# Shaping a minibinder against a Mycolicibacterium cupin

The target is a cupin from Mycolicibacterium, or possibly one domain of it. Its binding site is a patch of β-strands and adjoining loops that mixes exposed backbone with nonpolar and charged side chains.

Target sequence: MPEVPPDPARTLFTDNPAIVDPHVTSIESFSRDADRLLVNFTAGTPDCFGVHPVTYETPDAVTVELRGGTPPESVGRMCIALAVHGTAEVALQAPLGSRQVLAVQ

Starting minibinder, 90 residues: GEELLKFAKLVAKYFEDKGAELAKVNVDEDGNEAYLVRVGDGYIQLEQEGDKFKFYVAKDDEELEVEADSLEEAVKKFEENRDKIEKILQ

In silico complex, binder last:
């Protein structure tokens, strides 16, 4: 997946480990912000769609599993199908450095 | 390709009793491949670059990285390190 500059116009999603019915969500690109990692994706609005990035780190790579799902407070809510360009910071155990960024499919 | 997937399936089968889950990691344009086997809160990432195989086992603060020059060697080294791998993933 391509690396792109950070885009402040993307909608920021905060990590939500409590999402219901989690599923693997496609990552379109990633961005570096110093030694931090951001993943970029298309999703519903944050009121109706949550994300939970999970990482698997090796010395040479960071593999990101972007889990998408429904925030618990939104279960049963009527949601309009709107697409937003989202971004989320991925928590890392070590600085990103020169490691390759991979995605679970 | 087929060789790395065979290895990943053997590893996932070995930890089937612990609920191992096999996931594919994206294939890049250079033909590098990876698979991920999740085992509880731990994981094994399996990689192939050209003819070289690598697997990395991690849980919490414990880790093991092993390289091999063939599928046969990778499987042999996995078997040789089996007790350590099991201890890491406990």
């Amino acid at each position: 997946m391509p690396e792109v500059p950070p885009d402040p116009a993307r909608t920021l999603f905060t990590d939500n480990p409590a999402i219901v019915d989690p599923h693997v969500t496609s990552i379109e690109s990633f961005s570096r912000d110093a030694d931090r990692l951001l993943v970029n994706f298309t999703a519903g609005t944050p009121d109706c769609f949550g994300v939970h990035p999970v990482t698997y780190e090796t010395p040479d790579a960071v593999t990101v599993e972007l889990r998408g799902g429904t925030p618990p407070e939104s279960v049963g809510r009527m949601c309009i199908a709107l697409a937003v360009h989202g971004t989320a910071e991925v928590a890392l155990q070590a600085p990103l450095g020169s490691r390759q960024v991979l995605a679970v499919q | 390709g087929e060789e790395l997937l065979k290895f990943a399936k053997l590893v996932a089968k070995y930890f089937e009793d612990k609920g191992a889950e096999l996931a594919k990691v994206n294939v890049d344009e250079d033909g590098n491949e990876a698979y991920l086997v999740r085992v509880g809160d731990g994981y094994i990432q399996l990689e192939q670059e050209g003819d070289k195989f690598k697997f990395y086992v991690a849980k919490d603060d414990e880790e093991l990285e092993v390289e091999a020059d063939s599928l046969e060697e990778a499987v042999k080294k996995f078997e040789e390190n089996r007790d350590k791998i099991e201890k890491i993933l406990q």

All structures and outcomes here are computer predictions, based on how a model rates the interface, and none is measured.

At the start, the binder's first strand and the following loop form backbone hydrogen bonds with target A103 and Q105, while its next strands cover target Y56 through D60. Both chains have a tyrosine at position 56, so keep the two apart. Every replacement is in the binder.

## 1. Positions 26 and 45

What happens with N to E at position 26, in the loop after strand 1, and Q to D at position 45, in strand 3? The pair is predicted to be advantageous and becomes the running best.

Binder E26 keeps asparagine's hydrogen bonds to target A103, adds one to the backbone of M1, and now rests against M1 and L102. Nearby, binder D28 meets target L102 and binder E29 meets target Q100. Binder D45 stays against target T58 but loses glutamine's hydrogen bond to T63. A better seated loop plausibly explains the gain, though neither replacement is tested alone.

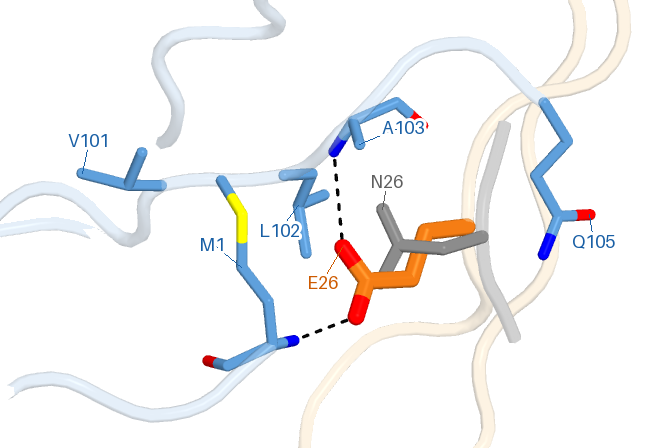
N to E at position 26 beside target M1, L102, A103 and Q105, with the old side chain gray, the new one orange and target residues blue. Each close-up shows one of several predicted models, with close polar atoms joined by dashes; the discussion ignores those that don't recur across predictions.

## 2. Positions 26 and 45

How do E to I at position 26 and D to Y at position 45 fare? They score far below the running best.

Isoleucine touches only target Q105, the hydrogen bonds to M1 and A103 vanish, and the binder loop releases target L102 and Q100. Tyrosine meets target T58 as aspartate does. The losses point toward position 26, where a branched, nonpolar side chain cannot accept a hydrogen bond, but the tyrosine may contribute.

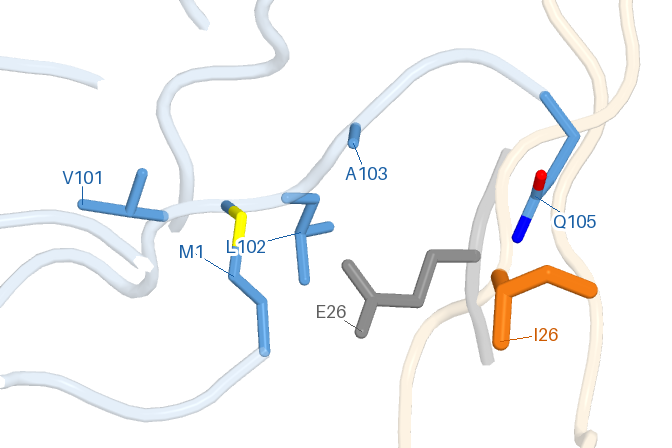
E to I at position 26, with target M1, L102, A103 and Q105.

## 3. Positions 28 and 65

What about D to E at position 28, in the loop, with E to H at position 65, in strand 5? The combination is computed to be unfavorable.

Histidine removes a negative charge near target D60, which ought to ease repulsion, but finds no lasting partner. Binder E28 still touches target L102, yet its loop neighbors lose their hold on target Q100 and their packing against A103. The longer side chain may unsettle the loop.

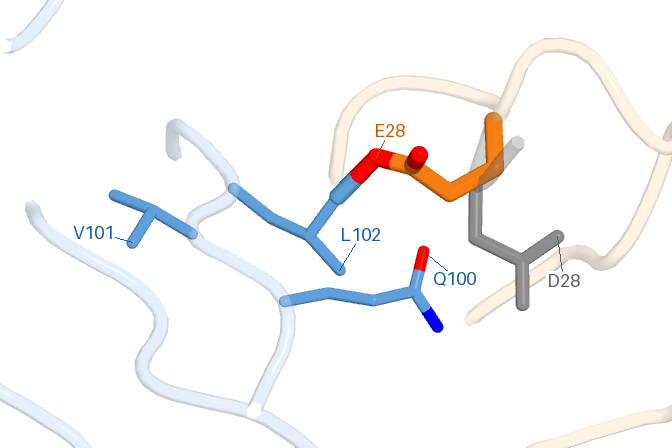
D to E at position 28, with target Q100, V101 and L102.

## 4. Position 54

Does K to N at position 54, in strand 4, make a difference? It is predicted to be tolerated, with no clear gain, so lysine stays.

The salt bridge to target D60 disappears and nothing takes its place. That bridge seems to contribute little, as is common at protein surfaces, where water competes for both charges.

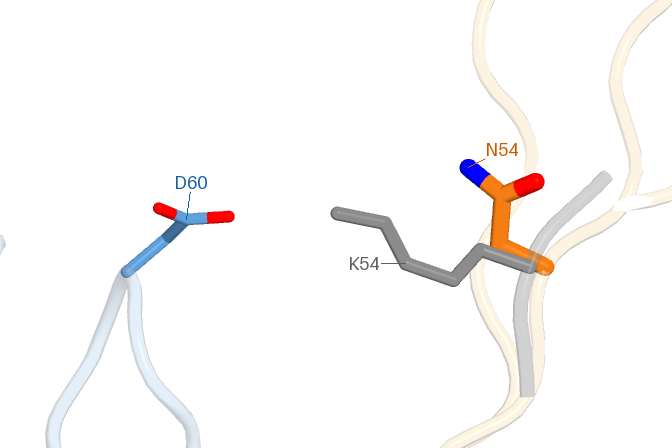
K to N at position 54, with target D60.

## 5. Positions 29 and 43

What follows from E to Q at position 29, in the loop, and Y to R at position 43, in strand 3? Together they are predicted to be severely damaging.

Glutamine preserves the contacts with target Q100. Arginine still touches target Y56 and bonds to the backbone of E57, but no longer packs against E57. Binder D45 and K54 also let go of target T58 and D60. Trading a flat ring for a flexible, charged chain may disturb how the sheet sits.

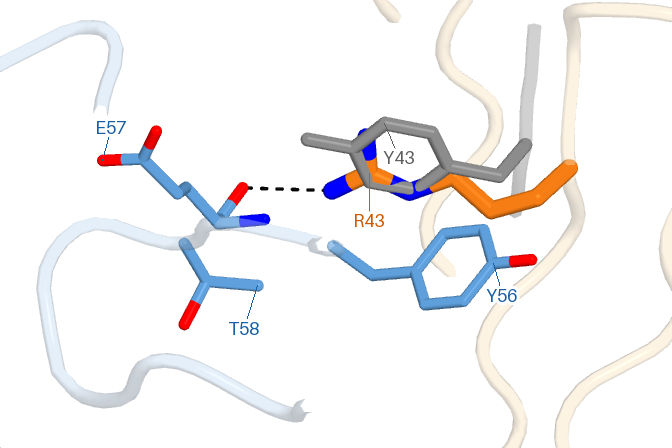
Y to R at position 43, with target Y56, E57 and T58.

## 6. Positions 28 and 29

How does the loop respond to D to A at position 28 and E to A at position 29? The design scores about level with the running best and is not carried forward.

Binder A28 still reaches target L102, while A29 loses the hydrogen bond to target Q100 and only grazes it. Neither acidic side chain appears essential.

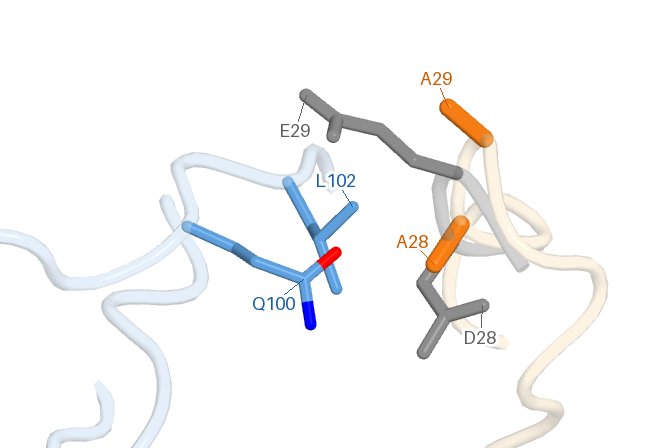
D to A at position 28 and E to A at position 29, with target Q100 and L102.

## 7. Positions 43 and 45

What if Y to R at position 43 comes with D to T at position 45? This pair is computed to be strongly unfavorable.

Arginine again keeps the hydrogen bond to target E57 without tyrosine's packing there, and threonine has no stable contact with target T58. Two large setbacks now share binder R43, which casts suspicion on it without isolating it.

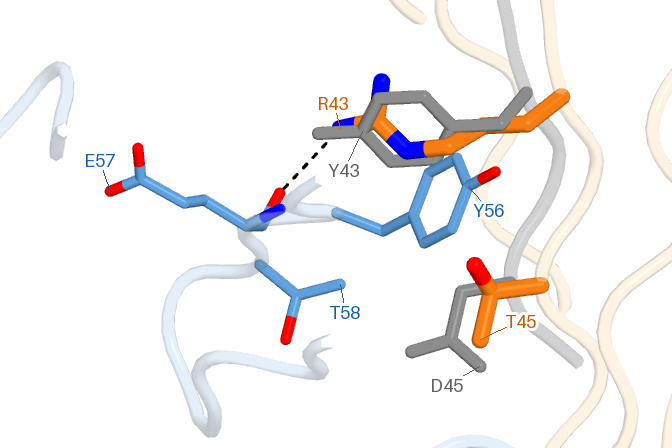
Y to R at position 43 and D to T at position 45, with target Y56, E57 and T58.

## 8. Positions 26 and 28

Where would you place E to L at position 26 with D to L at position 28? The result scores below the running best.

Binder L28 moves from target L102 to F30, V101 and A103, forming a backbone hydrogen bond with V101, and binder V27 takes up target L102. However, binder L26 keeps only the backbone pairing with target A103 and the packing on Q105, and the loop leaves target M1 and Q100. The new, largely nonpolar contacts apparently do not repay those losses.

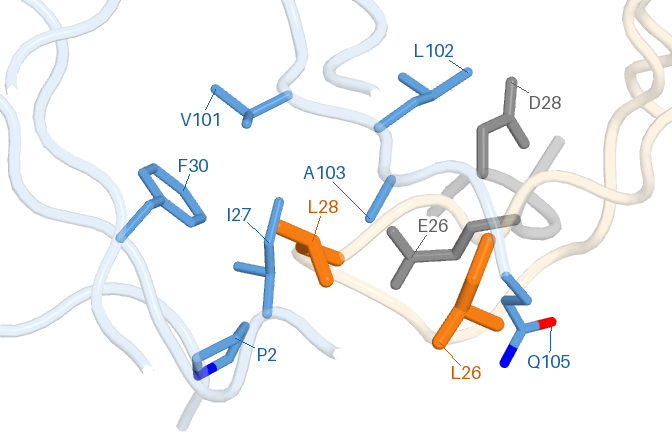
E to L at position 26 and D to L at position 28, with target F30, V101, L102, A103 and Q105.

## 9. Positions 24 and 47

What comes of K to Y at position 24, in strand 1, and E to L at position 47, in strand 3? They are predicted to be highly damaging.

Locally, both look reasonable. Tyrosine keeps the backbone bond to target Q105 and adds packing, while leucine removes a like charge near target D60. The binder loop does lose target L102 and Q100, but the contacts do not readily explain so large a drop.

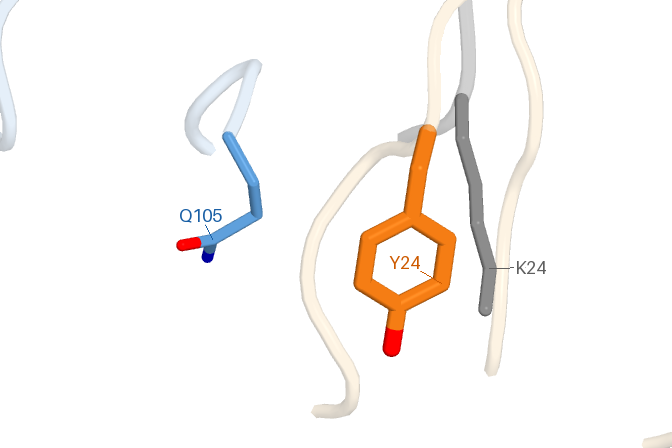
K to Y at position 24, with target Q105.

## 10. Positions 43 and 56

How do different rings perform, with Y to W at position 43 and Y to H at position 56, in strand 4? The exchange is computed to be unfavorable.

Tryptophan spreads across target Y56, E57 and T58 but loses the hydrogen bond to E57. Binder Y56 lies against target T58 and P59, whereas the smaller histidine only brushes them. Aromatic rings often stack well on proline, so weaker packing there is a plausible cost.

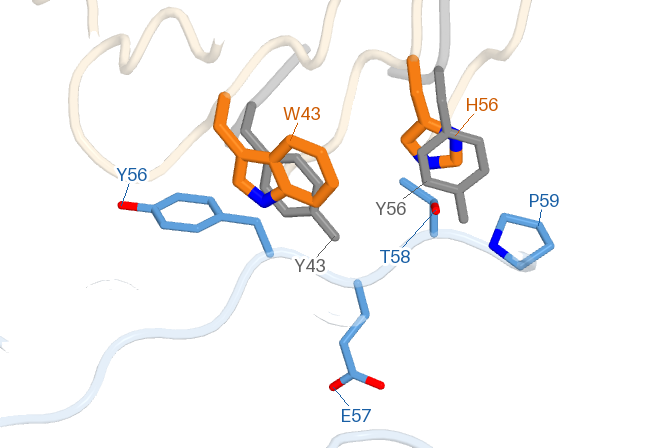
Y to W at position 43 and Y to H at position 56, with target Y56, E57, T58 and P59.

## 11. Positions 36 and 56

And L to I at position 36, in strand 2, with Y to Q at position 56? This design scores far below the running best.

Isoleucine retains leucine's contacts with target Y56 and T63, but glutamine hardly reaches target T58 and P59. This again suggests that the binder's tyrosine matters, although isoleucine's different shape could carry its own cost.

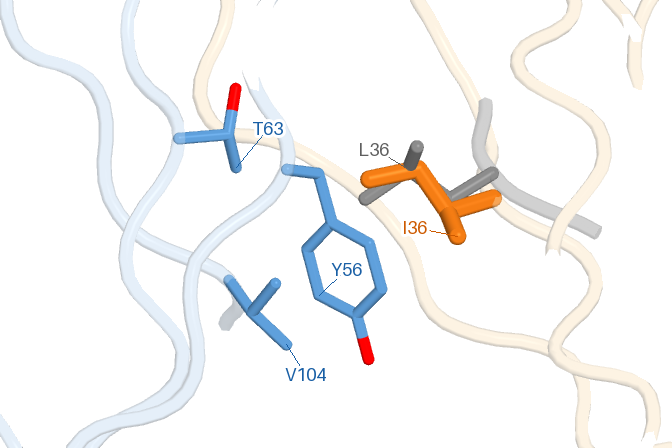
L to I at position 36, with target Y56, T63 and V104.

## 12. Positions 43 and 45

What do you expect from Y to F at position 43 and D to H at position 45? They are computed to be favorable, and both enter the running best.

Phenylalanine stays against target Y56 while giving up the contacts with E57, so that hydrogen bond is dispensable here. Histidine touches target T58 as aspartate does. One possible benefit is the removal of a negative charge facing a surface that carries target E57, D60 and E65, but the credit cannot be divided between the replacements.

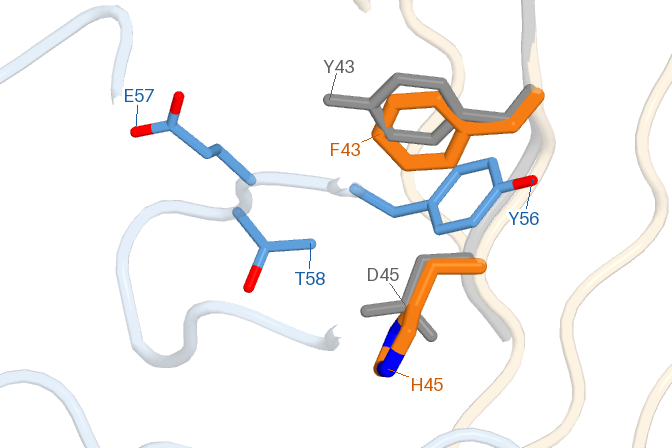
Y to F at position 43 and D to H at position 45, with target Y56, E57 and T58.

## 13. Positions 26 and 36

What is the effect of E to V at position 26 with L to Y at position 36? It is predicted to be severely damaging.

In the running best, binder E26 bonds to target M1 and A103, and binder L36 sits against target Y56 and T63. The variant cannot be placed reliably on the target, so there are no new contacts to interpret.

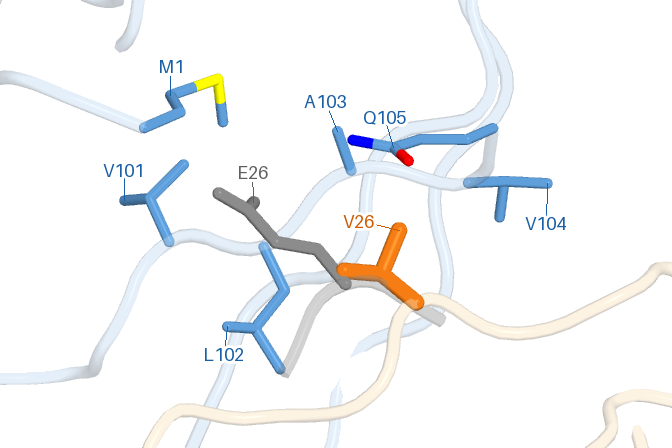
E to V at position 26, with target M1, L102, A103 and Q105.

## 14. Position 58

How does A to D at position 58, in strand 4, turn out? It is computed to be roughly neutral, and alanine is retained.

Alanine has no persistent contact, and aspartate only skims target E57. The position probably lies too far toward the rim for the added charge to matter.

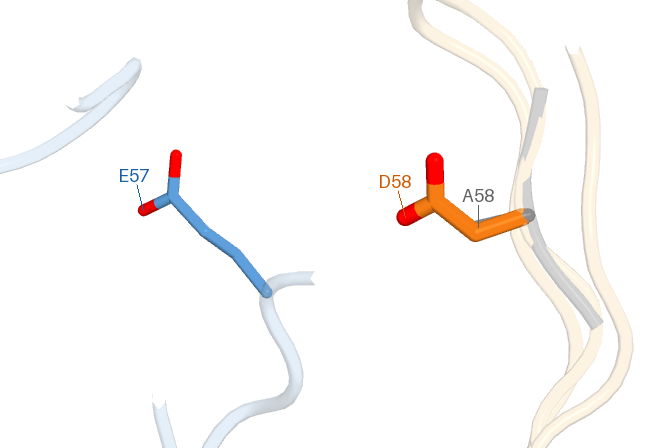
A to D at position 58, with target E57.

## 15. Positions 43 and 56

Where do F to S at position 43 and Y to R at position 56 leave the design? It scores far below the running best.

Serine still touches target Y56, though with little surface to offer. Arginine abandons target T58 and P59 to hydrogen-bond with target Y56. Binder E21 gains a salt bridge to target R67 and binder H45 shifts from target T58 to Y56, while binder L36 and R38 lose packing on target T63 and Y56, respectively. The new polar links seem a poor substitute for two rings.

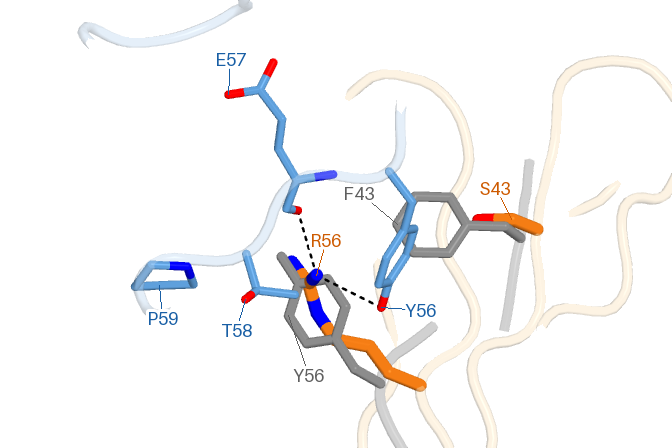
F to S at position 43 and Y to R at position 56, with target Y56, E57, T58 and P59.

## 16. Positions 26 and 54

What about E to P at position 26 alongside K to I at position 54? The pair is computed to be very unfavorable.

Proline, which has no backbone NH to donate, loses the hydrogen bonds to target M1 and A103 and touches only Q105. Binder D28 and L36 slip off target L102 and T63. Isoleucine forfeits the salt bridge to target D60, but that loss is tolerated in trial 4, making proline the likelier cause.

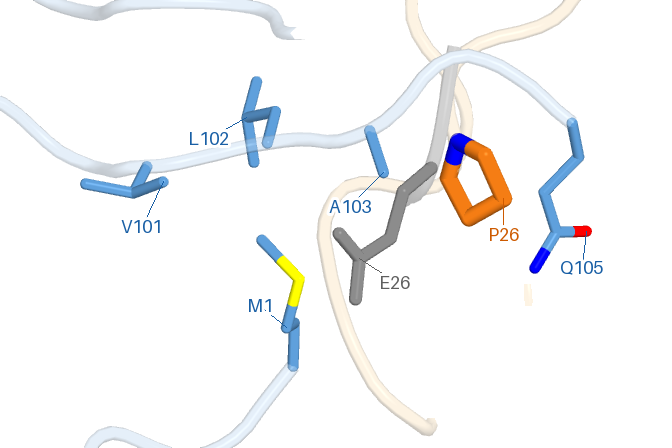
E to P at position 26, with target M1, L102, A103 and Q105.

## 17. Position 36

What does L to Y at position 36 do by itself? It is predicted to be strongly damaging.

Tyrosine keeps leucine's packing on target Y56 and T63 and adds a hydrogen bond to T63. Binder R38 gains one to target Y56, while binder E26 loses its packing on target M1. These contacts hardly account for the drop; perhaps the ring is too bulky for the space. This replacement could also explain much of trial 13.

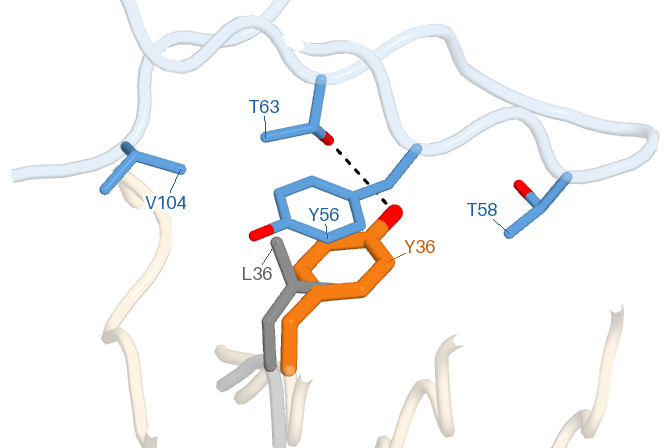
L to Y at position 36, with target Y56, T58, T63 and V104.

## 18. Position 23

How does A to K at position 23, in strand 1, compare? It scores above the running best and is kept.

Alanine scarcely reaches target V104. Lysine lies against target Y56, E65 and V104 and forms a salt bridge with E65, and binder R38 gains a hydrogen bond to target Y56. Lysine's hydrocarbon stem and charged tip suit this mixed patch, apparently enough to outweigh the nearby positive charge of target R67.

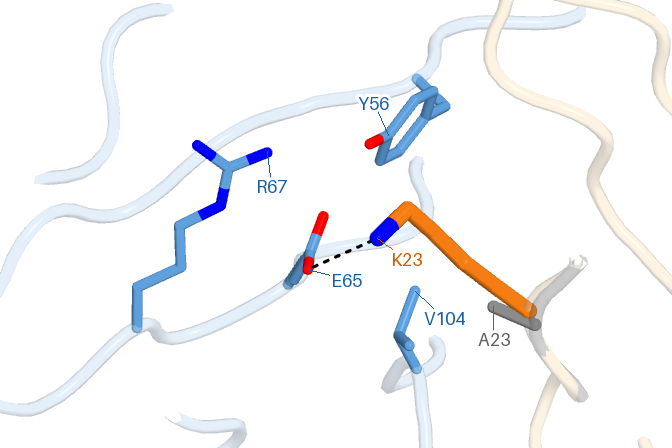
A to K at position 23, with target Y56, E65, R67 and V104.

## The resulting design

The best design overall comes from trial 18 and differs from the start by carrying K23, E26, F43 and H45. It scores far above the starting design, and its interface is predicted with confidence.

Final sequence: GEELLKFAKLVAKYFEDKGAELKKVEVDEDGNEAYLVRVGDGFIHLEQEGDKFKFYVAKDDEELEVEADSLEEAVKKFEENRDKIEKILQ

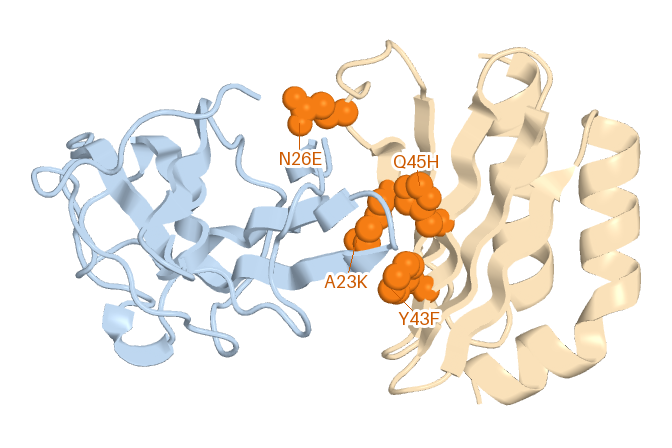
The whole final complex, with the target pale blue, the binder pale orange and side chains that differ from the start as orange spheres.

## What this target wants

Along target A103 to Q105, the predictions favor backbone pairing from binder positions 24 and 26, with V25 between them resting on target T63 and L102. Glutamate is the preferred residue at 26, where it also reaches target M1. Every design with a nonpolar residue there scores lower, though each carries a second replacement.

Around target Y56, they favor lysine at binder position 23, leucine at 36 and phenylalanine at 43, the last paired with histidine at 45. Tyrosine at binder position 56 covers target T58 and P59. The side chains at binder positions 28, 29, 54 and 58 appear less critical.

The predictions argue most directly against tyrosine at binder position 36. From paired replacements, they also advise against nonpolar residues at 26, arginine or serine at 43, and giving up the tyrosine at 56.